How does a protein grip a surface that mixes positive charge with exposed grease? That is the problem posed by this site on the Flp pilus assembly protein TadD from Niveibacterium, where arginine and lysine sit among aromatic and aliphatic side chains on helices and loops.

Our target, possibly a single domain of the protein: MNNETSHRFTTGAVEIAENHLASAISLAREGQFEAAVSAFRKALSFVPDRSDAWQGLGYCYRKLSRFAQANEAYGEAQRLDPTRGAVWVNAPVAAIPLH

Our starting binder, a nanobody: DVQLVESGGGLVQPGGSLRLSCVASGFTFSSYDMGWVRQAPGKGLEWVSYILSSGAADYADSVEGRFAISRDNAKNTLYLQMNRLKPEDTAVYYCAKEYDFDPEYFVPRIEIAGQGTQVTVSS

Predicted structure:
């Protein structure tokens, strides 16, 4: 996918991370943001360079009003992939999606 | 259909204050995060502030300490109190509603539906 299961990570770690990511997304969709944070953090412990997981973590922190943690997570997502979509937490307007 | 009607802008001297209002209709106001974005002449949109449905708020660094966002769910109205205004605050200010959850896009996506309200800070 991204640098798709880079050779820096084992196949097992990538599979475990994907399971945690799927769980995190499902929890976030249901509005269970505390549990989603835990699941995103678990995924990131296996694949810490997944910018999409950092974005998801930031989203959940924002919904929990943990704005400092949200800013850190969104910042890490942007550092890892500057071409990803806009970040709403104190980002320049040019980085905010309008649809 | 979503309708957002901004008001309260005007011409003010540096150091002055204004209070913007946004009356919302066409959706359950209390269920959505809301925010303000602005567009200075010849520039792109800039995110100013947002307020969660819970009432918790955050601000862009450029306005923190000077602006205060609030909401009155009973009146379907969003507010922005702007104090110690500077010439760089000159812009059209738009009320913004967060879109529904989209797992493909974990940053807040916003909807602007109104015409905005002009704020001009000039001597």
């Amino acid at each position: 996918m991204n640098n798709e299961t880079s050779h820096r990570f084992t196949t097992g770690a990538v599979e475990i991370a994907e399971n945690h990511l799927a769980s995190a997304i499902s929890l976030a969709r249901e509005g269970q943001f505390e549990a989603a944070v835990s699941a995103f953090r678990k995924a990131l412990s296996f694949v810490p360079d997944r910018s999409d997981a950092w974005q998801g973590l930031g989203y959940c922190y924002r919904k929990l009003s943990r704005f400092a943690q949200a800013n850190e997570a969104y910042g890490e997502a942007q550092r890892l992939d500057p071409t990803r979509g806009a970040v709403w937490v104190n980002a320049p307007v040019a980085a905010i999606p309008l649809h | 259909d979503v309708q957002l009607v901004e008001s309260g802008g005007g011409l003010v001297q540096p150091g002055g204050s204004l209070r913007l209002s946004c009356v919302a209709s066409g959706f359950t106001f209390s269920s959505y995060d809301m925010g303000w974005v602005r567009q200075a002449p010849g520039k792109g949109l800039e995110w100013v502030s947002y307020i969660l449905s819970s009432g918790a708020a955050d601000y862009a660094d450029s306005v923190e300490g000077r602006f205060a966002i609030s909401r009155d769910n009973a009146k379907n109205t969003l507010y922005l109190q702007m104090n110690r205004l500077k010439p760089e605050d000159t812009a059209v200010y738009y009320c913004a509603k967060e879109y529904d959850f989209d797992p493909e896009y974990f940053v807040p996506r916003i909807e602007i539906a109104g015409q905005g309200t002009q704020v001009t800070v000039s001597s």

Residues are numbered sequentially along each chain, without an antibody scheme. However plausible, the structures and binding effects here are all computed, not measured.

We begin in the binder's long CDR3 loop with F106->L, and predicted binding is essentially unchanged. The phenylalanine lies against target I25, F40, Q55, G56 and Y59, whereas leucine reaches only Q55 and G56. A smaller hydrophobe apparently suffices in this pose, but we keep the starting design.

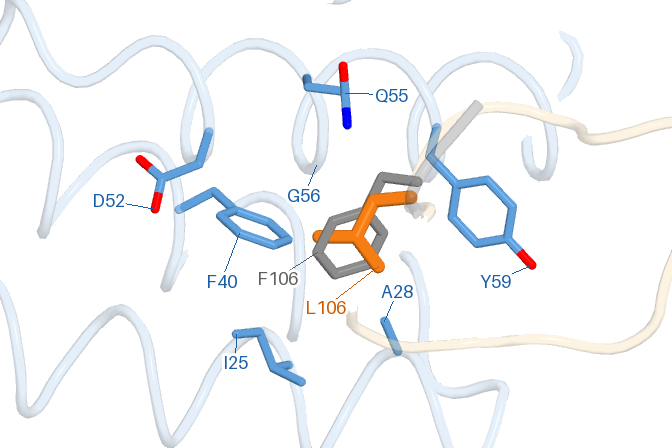
F106->L, with the old side chain gray, the new one orange, and target residues including I25, F40 and Y59 blue. The close-ups each come from a single predicted structure, whose polar contacts are dashed; the text follows the consensus of the predictions, so the two can differ.

Next come L52->W and R109->Y, and computed binding goes down sharply. Binder L52 rests on target R62, S65 and F67, while binder R109 has no stable partner. The variant cannot be placed reliably. Tryptophan may crowd the site, but either mutation could be responsible.

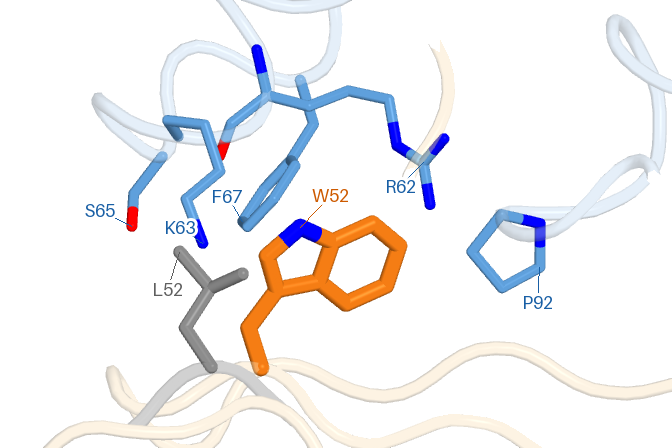
L52->W near target R62, S65 and F67.

With Y50->F, predicted binding stays about level. Without its hydroxyl, the binder's ring only grazes target R62, which it previously leaned on. Elsewhere, binder P103 finds target I25, while binder F106 loses target Y59 and a backbone hydrogen bond to Y74. These changes may cancel, and we retain tyrosine.

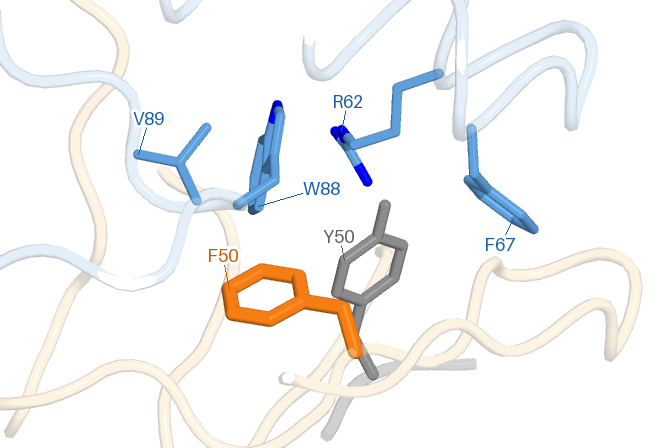
Y50->F beside target R62, F67 and W88.

The pair E98->W and R109->S has a roughly neutral predicted effect. Binder E98 forms salt bridges with target R62 and K63; tryptophan instead lies against R62 in a shifted pose, and the serine brushes target A86 and W88. Packing may compensate for lost charge pairing. Neither mutation is kept.

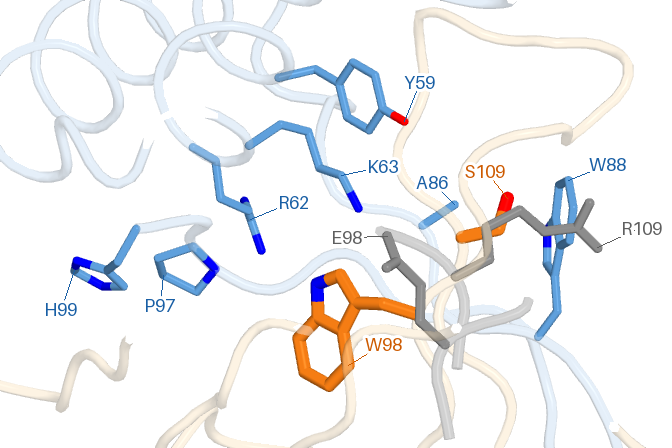
E98->W and R109->S with target R62, K63, A86 and W88.

Now take Y50->R with E98->S, which is predicted to impair binding severely. No dependable pose emerges. Both original residues contact target R62, so adding a positive charge while removing a negative one plausibly sets the binder against this basic patch.

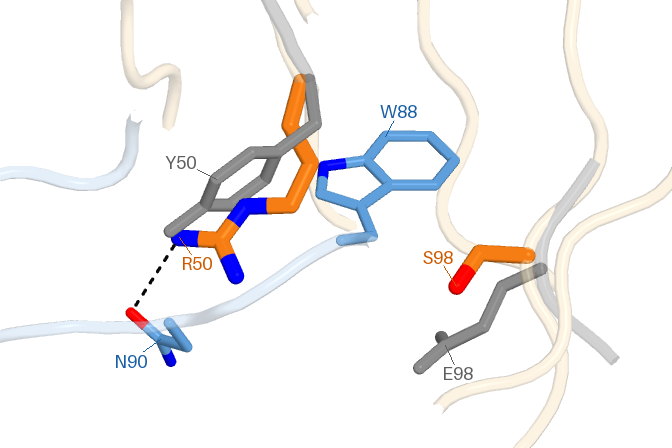
Y50->R and E98->S, with the old binder laid onto the new pose, near target W88 and N90.

Combining E98->D with Y105->G reduces predicted binding and leaves the pose uncertain. Aspartate keeps the charge but may fall short of target R62 and K63. Binder Y105 has no persistent contact, though glycine there could loosen the loop. We cannot separate the two effects.

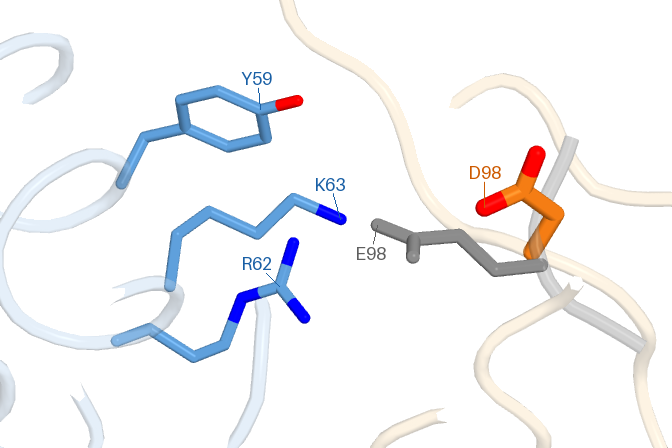
E98->D alongside target Y59, R62 and K63.

The variant with D33->S and F106->E is far inferior by the score. It removes the binder's D33 salt bridges to target R62 and K63, and puts a charge where a ring met a largely nonpolar surface. Either could be costly, but there is no trustworthy pose to inspect.

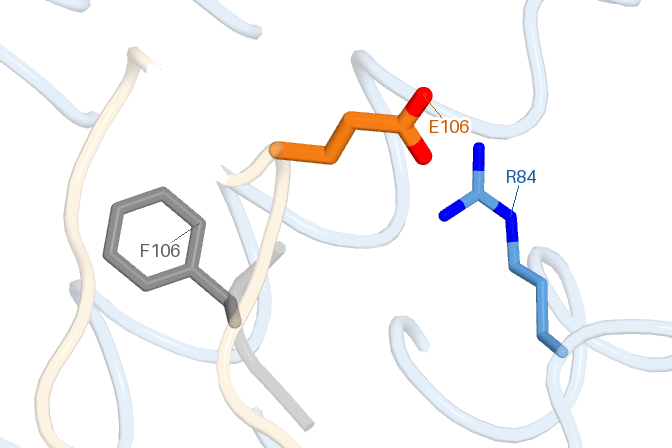
F106->E and target R84, with the old binder superimposed on the new pose.

Still working from the starting design, we come to Y99->S, and predicted binding is improved. Neither side chain holds on to the target, so the effect is probably indirect. The pose shifts: binder V107 gains target G56 and Y59, and binder P108 also gains Y59, while binder F106 leaves target Q55, G56 and Y59. Perhaps the smaller residue lets the loop resettle. This becomes the best design so far.

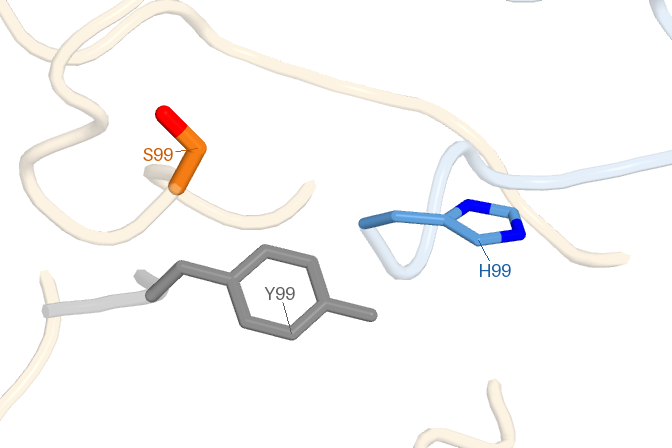
The binder's Y99->S with the target's H99.

On that background, V107->P and E111->D make computed binding go up. Valine touched target Q55, G56 and Y59; proline keeps Q55 and Y59 and may stiffen the loop. Where glutamate only skimmed target W88 and N90, the shorter aspartate hydrogen-bonds to N90. As the pose adjusts, binder F106 regains target G56 and Y59 and takes over target A28 from binder F101. We carry both mutations forward, without knowing which matters more.

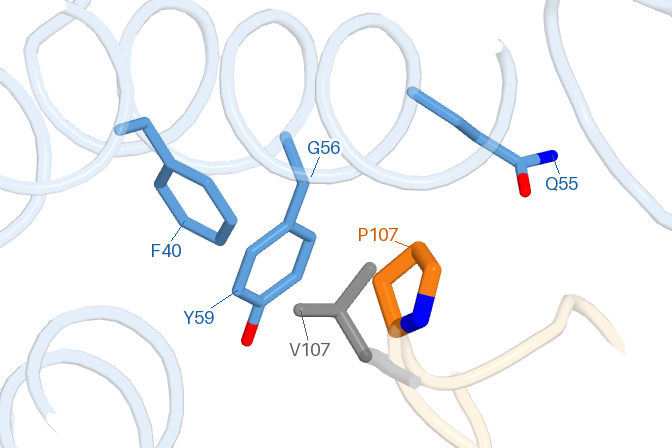
V107->P against target F40, Q55, G56 and Y59.

For F106->H with D111->T, the predicted effect is strongly negative. The binder moves, and the more polar histidine abandons target I25, A28, F40, G56 and Y59 for a faint contact with R84. Threonine loses the hydrogen bond to target N90. Both losses may contribute.

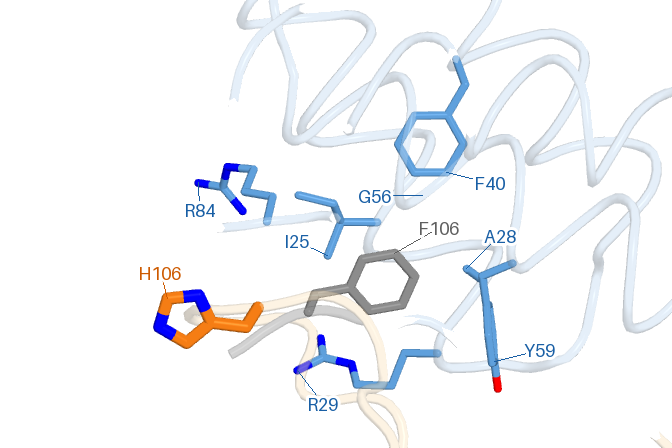
F106->H with target I25, F40, Y59 and R84.

Then we have D102->S and R109->K, a variant that is superior by the score. Serine preserves the backbone hydrogen bond to target R29, and lysine lies along target W88 and N90, as arginine has come to do. What is new is a hydrogen bond from binder Y105 to target N90. That may help, since the mutated residues' own contacts do not explain the gain. This is now the best design so far.

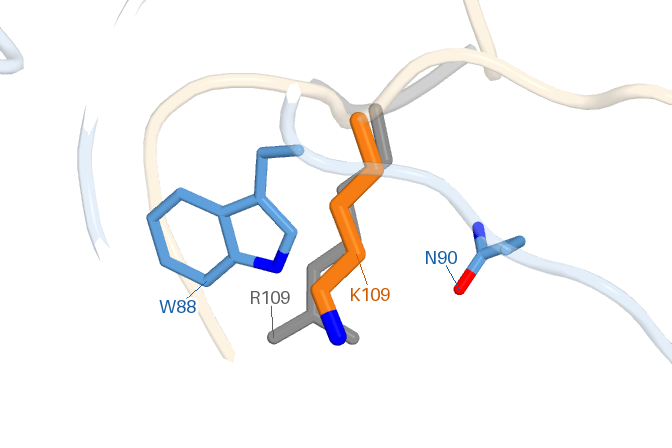
R109->K next to target W88 and N90.

What about F106->M on its own? Computed binding falls steeply. The ring now nestles among target I25, A28, R29, F40, G56 and Y59, whereas methionine hardly reaches I25. Binder Y105 also loses its hydrogen bonds to target R29 and N90. Hydrophobicity alone seems insufficient, and shape probably matters. Leucine was tolerated, but in an earlier design with a different pose.

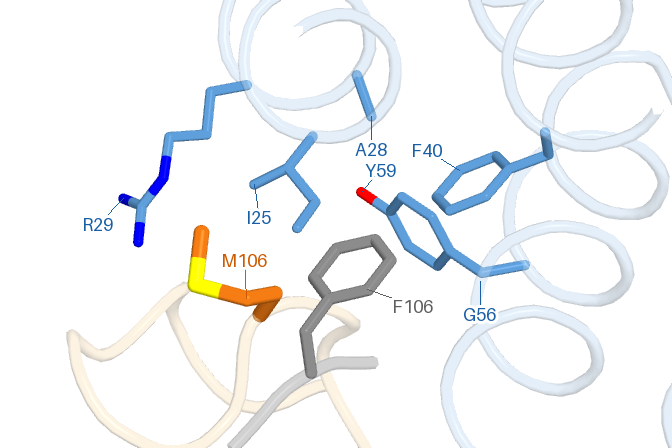
F106->M among target I25, A28, R29, F40, G56 and Y59.

Further along the binder, I112->L leaves predicted binding about the same. Isoleucine sits against target V89, while leucine makes only glancing contact with target L98. The V89 contact therefore looks dispensable, although isoleucine stays.

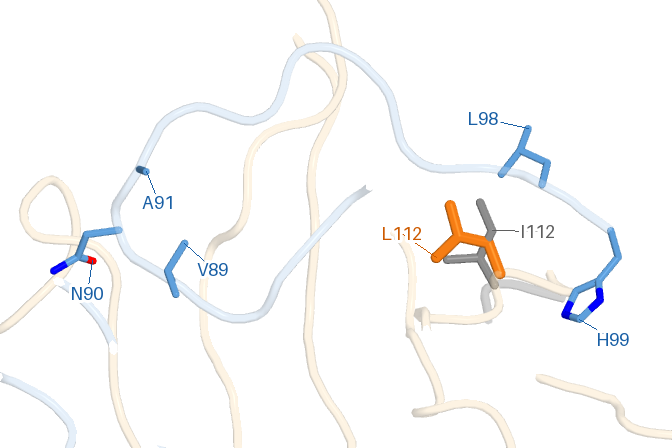
I112->L near target V89, N90 and L98.

Together, D58->S and D111->I are predicted to impair binding. Serine still touches target F67 but loses the hydrogen bond to N71, and isoleucine cannot replace the one to target N90. In the altered pose, binder Y105 and K109 also let go of N90. New contacts, including a salt bridge from binder D33 to target R62, apparently do not make up the difference.

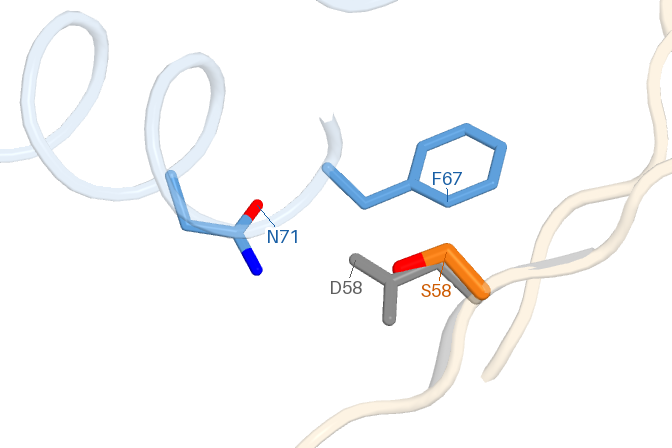
D58->S beside target F67 and N71.

With F106->N, predicted binding is greatly reduced. The small amide leaves the phenylalanine's pocket and hydrogen-bonds to target R84 as the binder shifts. Binder Y105 again loses its bonds to target R29 and N90. A polar contact seems a poor exchange for broad nonpolar packing.

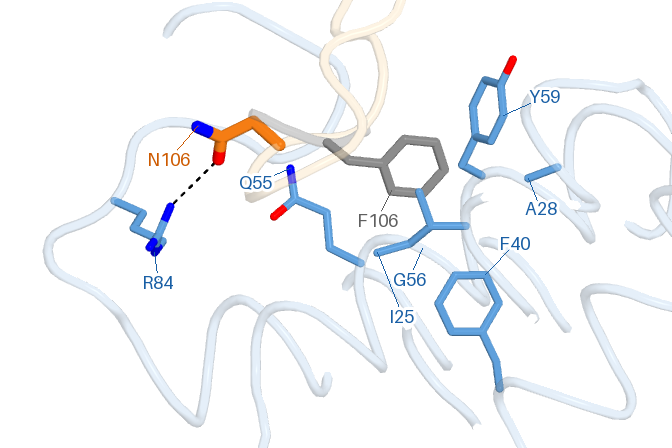
F106->N with target I25, F40, Y59 and R84.

For I110->V with I112->T, computed binding goes down. Binder I110 pairs its backbone with those of target W88 and N90, while valine merely rests against W88. Threonine gives up target V89, the pose moves, and binder Y105 loses target N90. Since leucine at 112 gave up V89 at no clear cost, the lost backbone pairing is a likelier explanation, though either mutation could disrupt it.

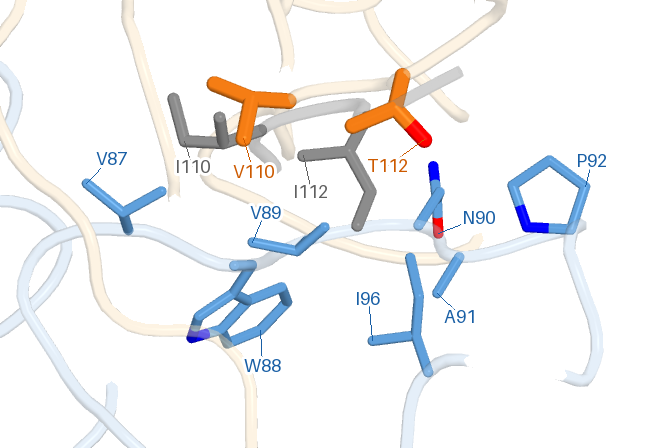
I110->V and I112->T along target V87, W88, V89 and N90.

The best design overall thus carries Y99->S, D102->S, V107->P, R109->K and E111->D. It is far superior to the start by the score, and its interface is predicted with moderate confidence.

Here is its sequence: DVQLVESGGGLVQPGGSLRLSCVASGFTFSSYDMGWVRQAPGKGLEWVSYILSSGAADYADSVEGRFAISRDNAKNTLYLQMNRLKPEDTAVYYCAKESDFSPEYFPPKIDIAGQGTQVTVSS

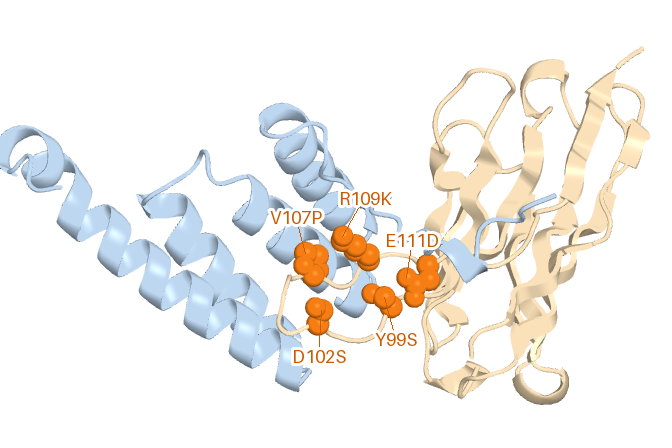
The whole final complex, with the target pale blue, the binder pale orange, and side chains that differ from the start as orange spheres.

So what does this target want? The predictions favor phenylalanine at binder position 106, filling the helical pocket around target I25, A28, F40 and Y59, with binder F101, P107 and P108 gathered around that tyrosine. They also favor serine over tyrosine at binder position 99, apparently for the loop's sake.

At the target's basic patch, the favored design offers the acids D33 and E98 to target K63, while binder Y50 and L52 cover target R62. Binder D58 touches target F67 and hydrogen-bonds to N71. Along the target's W88 to N90 loop, the predictions favor backbone pairing from binder I110, a long side chain at 109, and hydrogen bonds from Y105 and D111.

They argue most clearly against methionine or polar residues at binder position 106. More tentatively, because these mutations came in pairs, they discourage extra bulk at 52, a more positive charge facing the basic patch, and changes that sacrifice the hydrogen bonds to target N90.